Editing a nanobody against an Aquificae phage tail assembly chaperone

The starting design is a nanobody (VHH) that lays all three CDR loops across a mostly helical site on its target, phage tail assembly chaperone protein (E, or 41 or 14) from Aquificae. All structures and outcomes here come from computation rather than measurement.

Target sequence, possibly one domain of the protein: MEYQLIEPFEYEGQKVEKCTIKKTQVKVIDRIKAKTEAKSVFGTEEGDGFLLCLINRLCDFGVKIPSLELAEKLSAEDLDNIAMKVMGIDEDFLQYLAKNSDNSQK

Starting nanobody: QVQLVQSGGGLVQAGGSLRLSCAASVRASLLLVMGWYRQAPGKQRELVADITKNGKAIYADSGKGRFTISRDNAKNTVYLQMNRLKPEDTAVYYCHALYLLGGIEEAWGQGTQVTVSS

Folding the sequences together gives this model.
Amino acid sequence: MEYQLIEPFEYEGQKVEKCTIKKTQVKVIDRIKAKTEAKSVFGTEEGDGFLLCLINRLCDFGVKIPSLELAEKLSAEDLDNIAMKVMGIDEDFLQYLAKNSDNSQK
Amino acid sequence: QVQLVQSGGGLVQAGGSLRLSCAASVRASLLLVMGWYRQAPGKQRELVADITKNGKAIYADSGKGRFTISRDNAKNTVYLQMNRLKPEDTAVYYCHALYLLGGIEEAWGQGTQVTVSS
Repeated sequence: MEYQLIEPFEYEGQKVEKCTIKKTQVKVIDRIKAKTEAKSVFGTEEGDGFLLCLINRLCDFGVKIPSLELAEKLSAEDLDNIAMKVMGIDEDFLQYLAKNSDNSQK
Repeated sequence: QVQLVQSGGGLVQAGGSLRLSCAASVRASLLLVMGWYRQAPGKQRELVADITKNGKAIYADSGKGRFTISRDNAKNTVYLQMNRLKPEDTAVYYCHALYLLGGIEEAWGQGTQVTVSS
């Protein structure tokens, strides 16, 4: 699955305009490894650092980019959009969440 | 930890209007669903309205046609416009959010009293 960046960027003389989502089913090990890297690189296991490390593991940007440098180049909007696709959060899922947010749904 | 800070409640006469606001401490794109619940004394908390990050609104029957939920993504804020208020709308209103952090997390606002007098 391909995602076109809203804000393309350059890394080491290469234009990065898209990424390929290599894997749409996130396994527990993917989350553990992303959390471990995020703690090491960004000092936290949650939030933007986690999301960035997760997508960098599961997506191909056409060039290998260290997570710290990807964080400096990738827009927040593209981070969120890629993370939503990787995690399977589409409008149908969002409406499911809204319908079931009451937890005791009637 | 996401924080939801509410404002806009109070006392209003029947037939009047109020606008509730709820500001979140994270950017709007991470706020997957926001909404409003209410609880009157001695009753169960009930949904009033939800809105997805993409703007799809869901309303409970009790306020349908009188209440409008909206999001201002630039301010990370959700609003509930309540028109033609009735005494039975008297309750504590709670802001609610489902948001992305590492997984999907839940947060509640502090609650605001809405009192509708006849």

Numbering runs sequentially along each chain, with no antibody scheme, and residues belong to the binder unless marked as the target's. In CDR1, R27 forms salt bridges with target D48 and D80. In CDR2, T52 and N54 hydrogen bond to target E91. L32, along with L100 and I104 of CDR3, covers a hydrophobic surface that includes target M84, I89 and L97. Each step edits the parent, meaning the best design so far.

Step 1 is R27T, at the arginine paired with target D48 and D80. Predicted binding is greatly reduced. The variant cannot be placed reliably, plausibly because a short, neutral threonine cannot bridge the two acids.

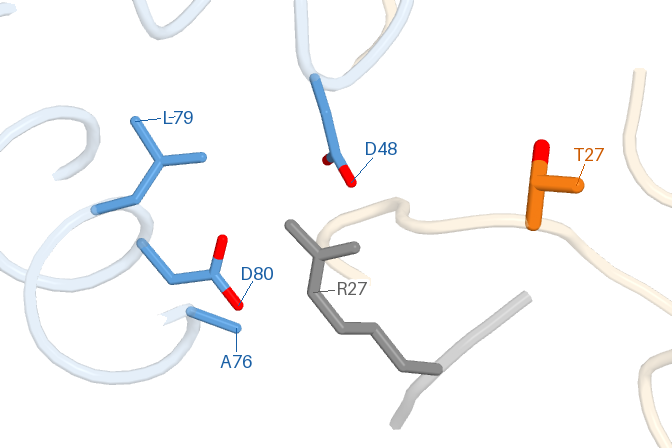
R27T laid onto the parent's pose near target D48 and D80, with the old side chain gray, the new one orange and target residues blue. Each close-up shows one of several predicted models, with close polar atoms joined by dashes; the discussion ignores those that don't recur across predictions.

Step 2, D50S, replaces an aspartate that rests against target A98 and hydrogen bonds to target S101. The edit is predicted to weaken binding. Serine holds no lasting contact, the pose shifts, and R27 loses both salt bridges, suggesting that D50 helps set the angle of the whole binder.

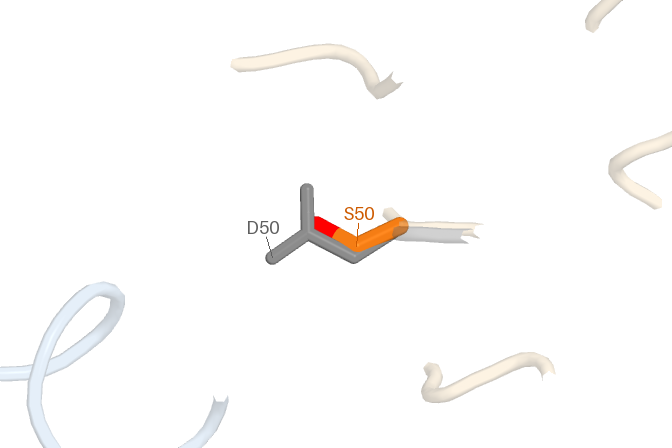
D50S, with the parent laid onto the variant's pose.

Step 3 is L30F/E106T. L30 lies against target D80, while E106 has no stable partner on the target. The pair is predicted to be strongly deleterious. No trustworthy pose emerges; a bulky ring may suit the acidic patch poorly, but either edit could be responsible.

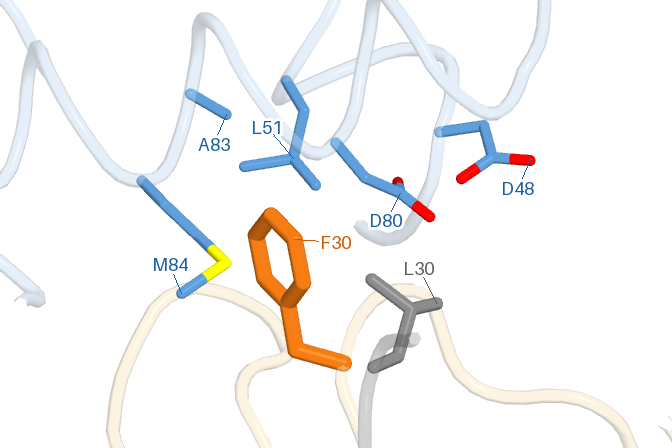
L30F beside target D48, L51, D80 and M84.

Step 4, R27K/E106H, changes the arginine bridging target D48 and D80 along with the same unengaged glutamate. Predicted binding is again greatly reduced. The placement is too uncertain to read contacts from, but keeping a positive charge at 27 appears insufficient in this combination.

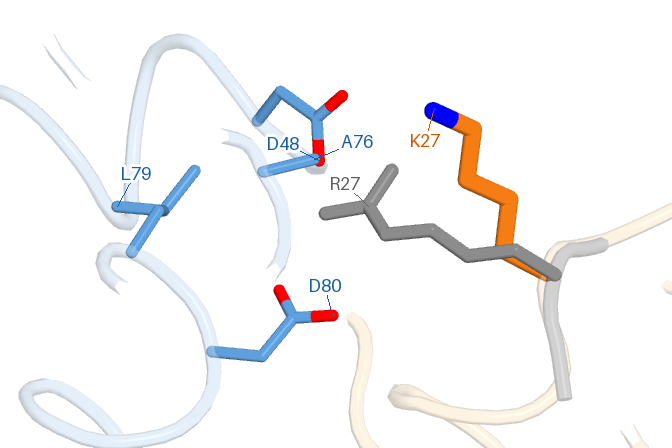
R27K laid onto the parent's pose near target D48 and D80.

Step 5 is I58L/G102S. I58 only grazes target Q95, A98 and K99, and G102 makes a backbone hydrogen bond to target R31. Predicted binding is improved, and this becomes the parent. L58 settles against target K99, while S102 keeps the backbone bond and adds contact with target E46 and F50. Both edits may fill space at the edges of the site, though their contributions cannot be separated.

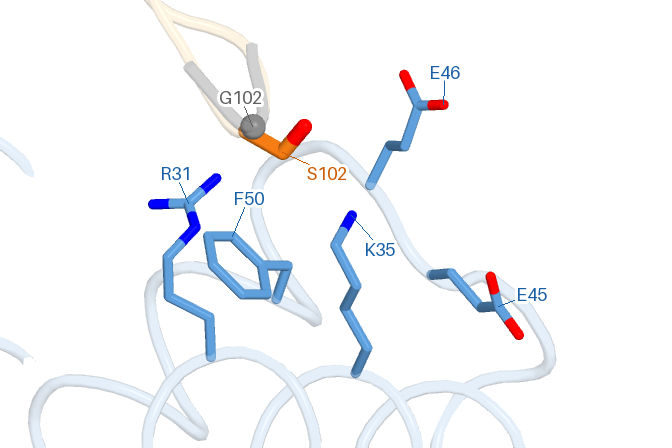
G102S beside target R31, E46 and F50.

Step 6, N54Q, lengthens the amide that hydrogen bonds to target E91. It is predicted to be deleterious. Glutamine still touches that glutamate but loses the bond, probably because the extra methylene carries its amide out of position.

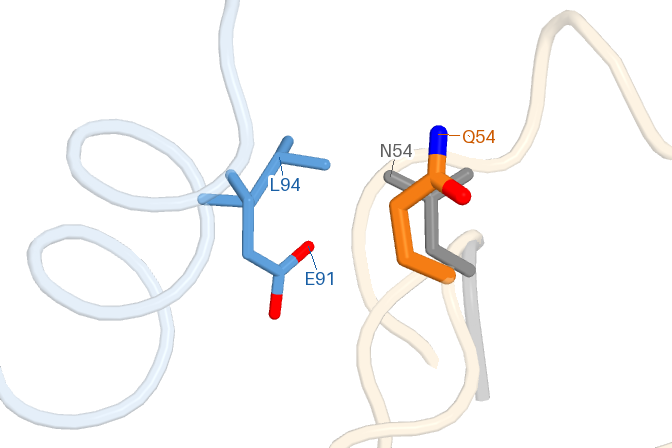
N54Q beside target E91 and L94.

Step 7 is L32V/L98T. L32 sits among target M84, I89, L94 and L97, and L98 just brushes target L97. Together they are predicted to weaken binding sharply. There is no dependable pose to inspect, but the shorter, beta-branched side chains may leave the hydrophobic surface poorly covered.

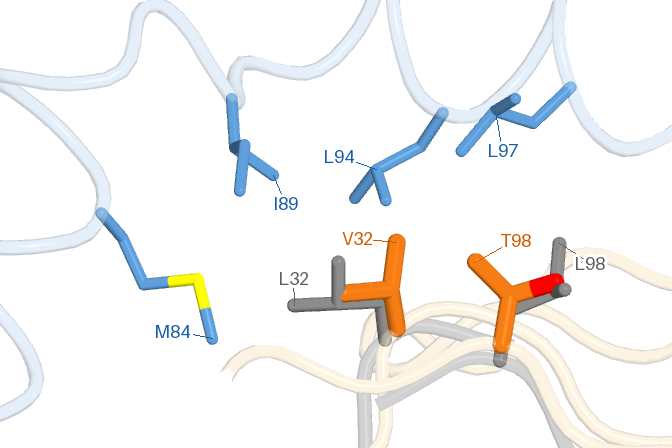
L32V/L98T with target M84, I89, L94 and L97.

In step 8, V33A/L100Y, the valine touches target A98 and the leucine nestles among target L51, M84, M87 and I89. Predicted binding is reduced by a wide margin. A33 loses steady contact, while Y100 hydrogen bonds to target R31 and meets target F50 and M87. The binder shifts, breaking the R27 salt bridges and the bond from S29 to target D80. Tyrosine may be too large for the leucine's place, though V33A could contribute.

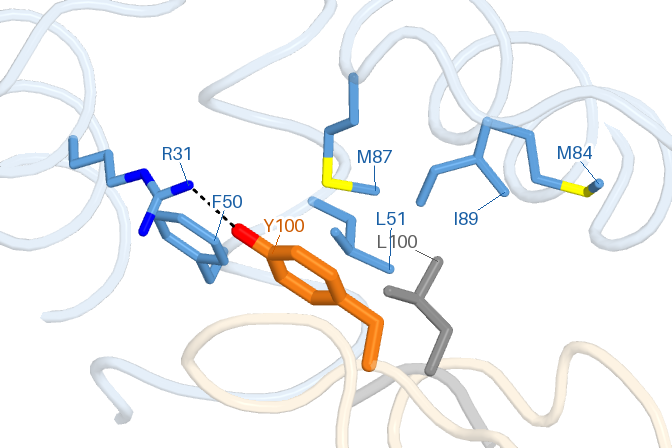
L100Y among target R31, F50, L51, M84, M87 and I89.

Step 9, L98G/L101G, removes one side chain that skims target L97 and another that leans on target E46. The combination is predicted to be deleterious. G98 has no persistent contact, G101 scarcely reaches target F50 and L51, and L100 leaves target M84. Lost packing and a floppier CDR3 are both plausible causes.

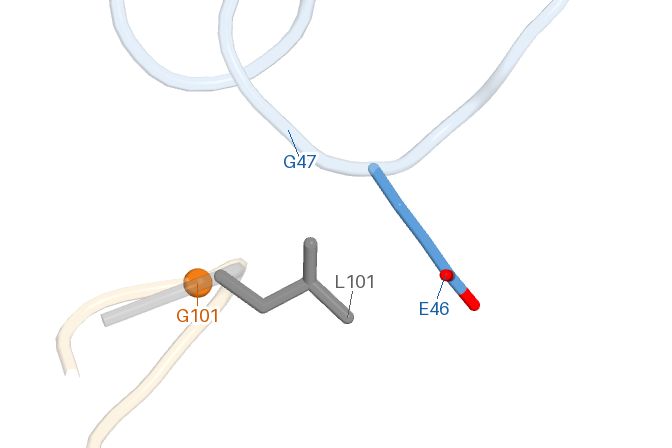
L101G beside target E46 and G47.

Step 10 is L30K, at the leucine resting on target D80. The edit is predicted to strengthen binding and is carried forward. K30 forms salt bridges with target D48 and D80, joining R27 on those acids, and K53 gains a hydrogen bond to target N81, although some packing is lost elsewhere. The likely gain is from a long, positive side chain complementing charges that leucine could only sit beside.

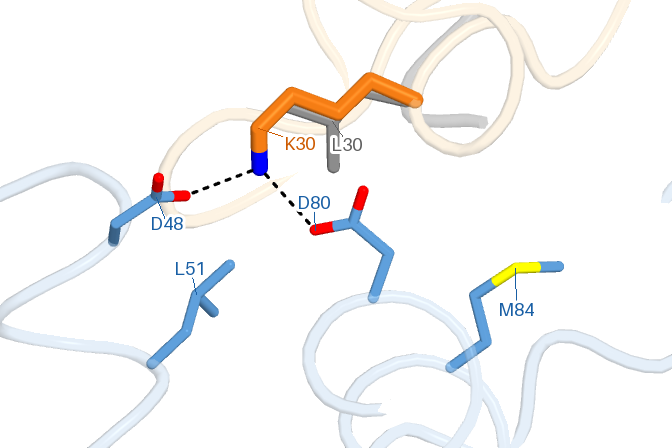
L30K beside target D48, L51, D80 and M84.

Step 11 is S29H/L101Y. S29 touches target E77 and hydrogen bonds to target D80, and L101 now lies on target G47. Predicted binding is reduced. H29 keeps the bond and reaches target A76, while Y101 adds a hydrogen bond to target E46. However, R27 loses its contact with target A76 and both salt bridges, so the histidine may be crowding it out.

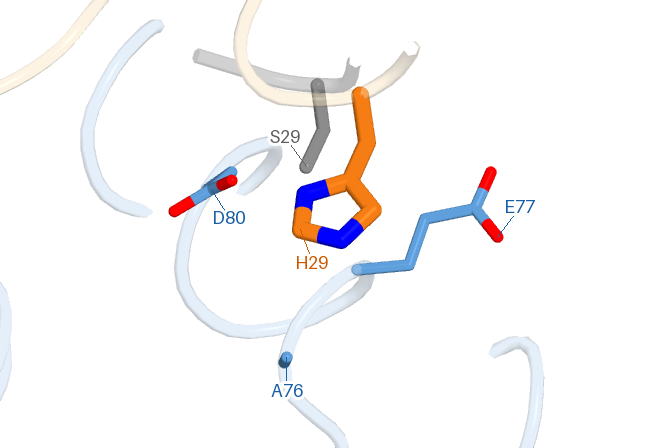
S29H beside target A76, E77 and D80.

Step 12, L32W/N54S, changes the leucine on target M84 and L94 and the asparagine bonded to target E91. Predicted binding is essentially unchanged, so the parent stays. W32 keeps the leucine's partners and adds target N81 and E91, and S54 bonds to that glutamate through both backbone and side chain. Packing lost by K30, K53 and K56 may offset these gains.

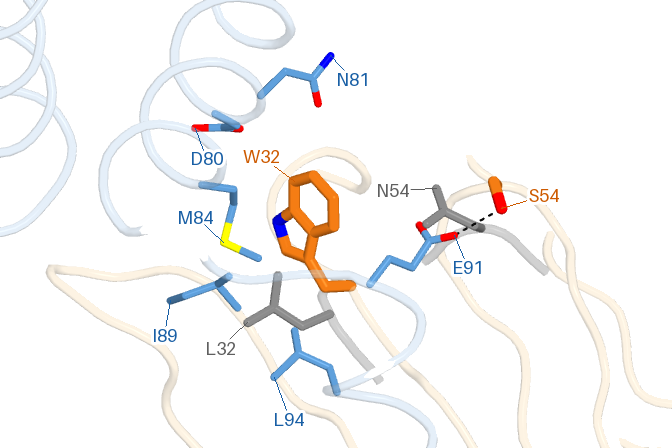
L32W/N54S with target N81, M84, E91 and L94.

Step 13 is V33P/T52Y. V33 contacts target L94 and A98, while T52 hydrogen bonds to target E91 and touches target L94 and Q95. This is predicted to be highly deleterious. Both new residues still meet target L94, but Y52 loses the hydrogen bond and P33 no longer reaches target A98. The missing bond or proline's constraint on the backbone could account for the drop.

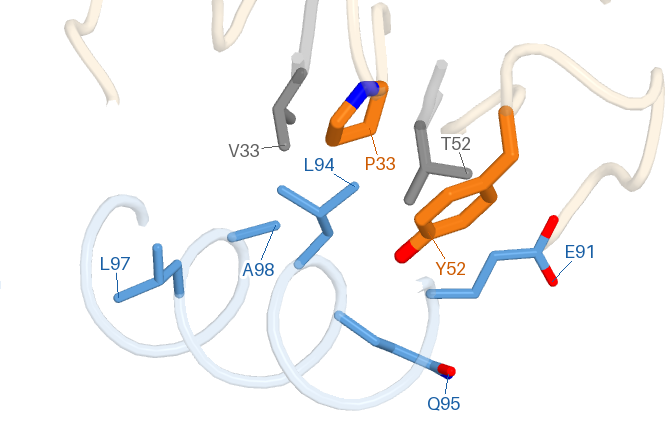
V33P/T52Y with target E91, L94, Q95 and A98.

Step 14 is N54G/L101Y, at the asparagine bonded to target E91 and the leucine against target G47. The pair is predicted to be beneficial and becomes the parent. G54 holds target E91 through its backbone, and Y101 lies along target E46 and G47 with a hydrogen bond to the former, though S102 loses its bond to target R31. Glycine may ease the CDR2 turn, while tyrosine offers an acidic loop both a packing surface and a donor. Neither edit is isolated, but the result points toward S29H as the trouble in step 11.

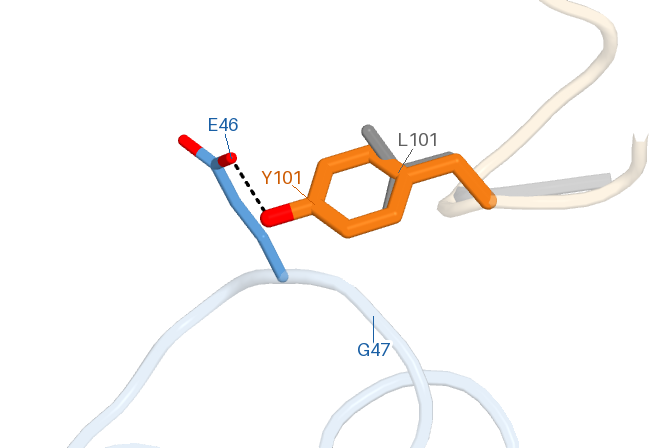
L101Y beside target E46 and G47.

Step 15, L100P, replaces a leucine now touching target L51 and D80. It is predicted to weaken binding severely. The variant has no credible placement; proline probably both removes packing and distorts CDR3.

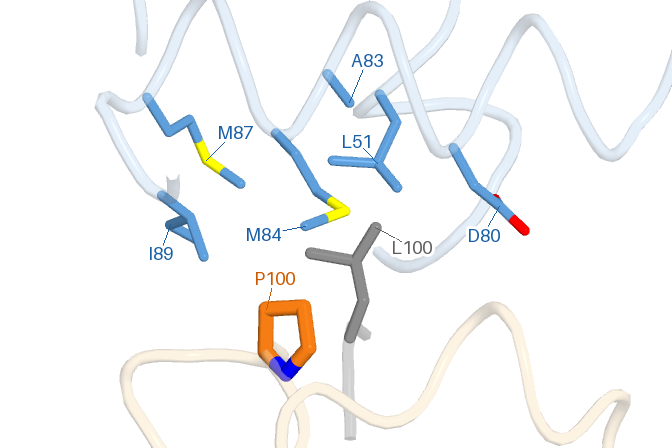
L100P laid onto the parent's pose near target L51, D80 and M84.

Step 16 is R27V, where the arginine bridges target D48 and D80 and rests on target A76. Predicted binding is greatly reduced. Valine makes only glancing contact with target D80, so K30 apparently cannot make up for the missing arginine.

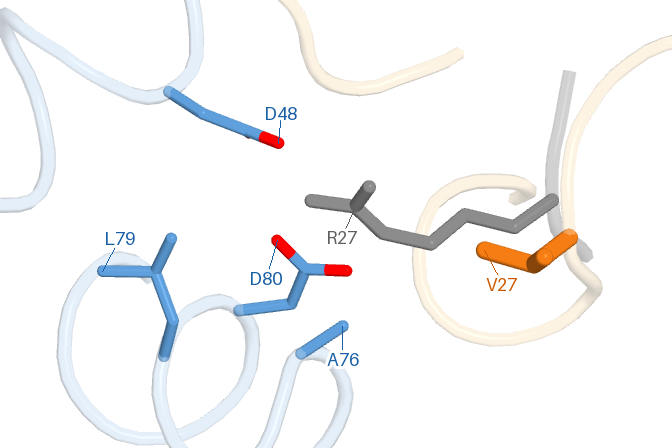
R27V near target D48, A76 and D80.

Step 17 makes R27K alone, at the same arginine with the same partners. The swap is predicted to be deleterious. Lysine keeps the charge yet finds no stable contact, suggesting that the site needs arginine's reach and its broad guanidinium group, which can engage two carboxylates at once.

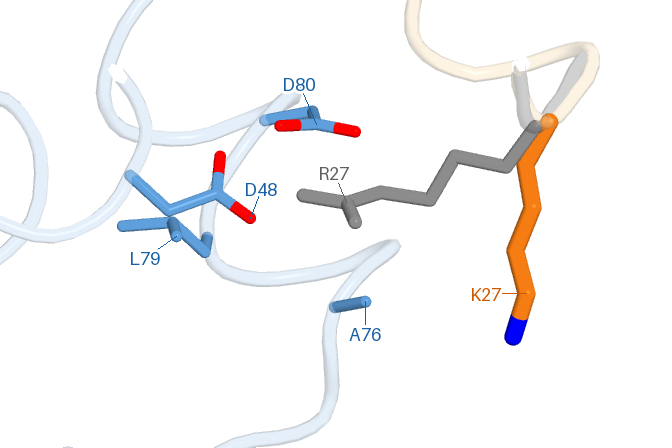
R27K near target D48, A76 and D80.

Step 18 is L100V/Y101F. L100 contacts target L51 and D80, and Y101 hydrogen bonds to target E46. Predicted binding is reduced. V100 only skims target L51, M84, M87 and I89, while F101 keeps the ring contacts but has no hydroxyl to make the bond. Either loss could explain the result.

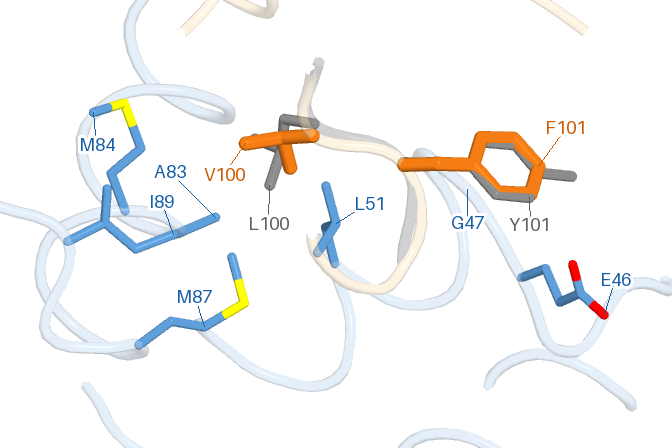
L100V/Y101F with target E46, G47, L51 and M84.

The best design overall comes from step 14 and carries L30K/N54G/I58L/L101Y/G102S. Its predicted binding is greatly improved over the start, and its interface is modelled with confidence.

Final nanobody: QVQLVQSGGGLVQAGGSLRLSCAASVRASKLLVMGWYRQAPGKQRELVADITKGGKALYADSGKGRFTISRDNAKNTVYLQMNRLKPEDTAVYYCHALYLYSGIEEAWGQGTQVTVSS

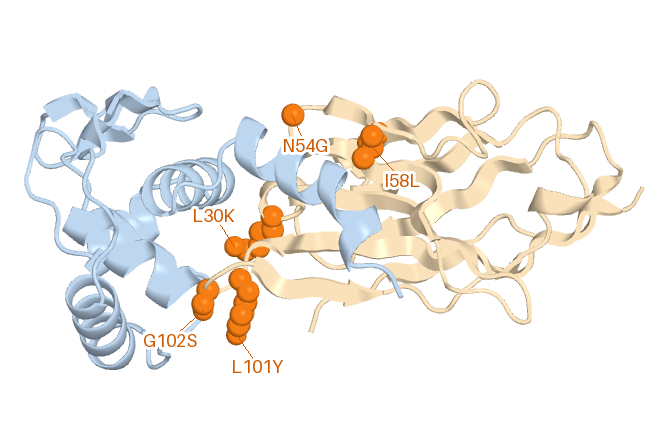
The whole final complex, with the target pale blue, the binder pale orange and side chains that differ from the start as orange spheres.

The predictions most clearly favor long, positive side chains facing target D48 and D80: arginine specifically at 27 and lysine at 30, with a small serine at 29 between them. In CDR2 they favor D50 bonded to target S101, and hydrogen bonds to target E91 from T52 and a compact residue at 54.

The remaining preferences rest mostly on paired edits and are less certain. The hydrophobic surface around target L51, M84 and L94 suits leucine at 32 and 100, supported by V33 and L98, with tryptophan apparently tolerated at 32. At the edges, the predictions favor L58 against target K99, and Y101 and S102 along the loop at target E46 and G47. They argue against replacing or crowding R27, shortening the contact leucines, lengthening 54, putting tyrosine at 52 or 100, and introducing proline at 33 or 100.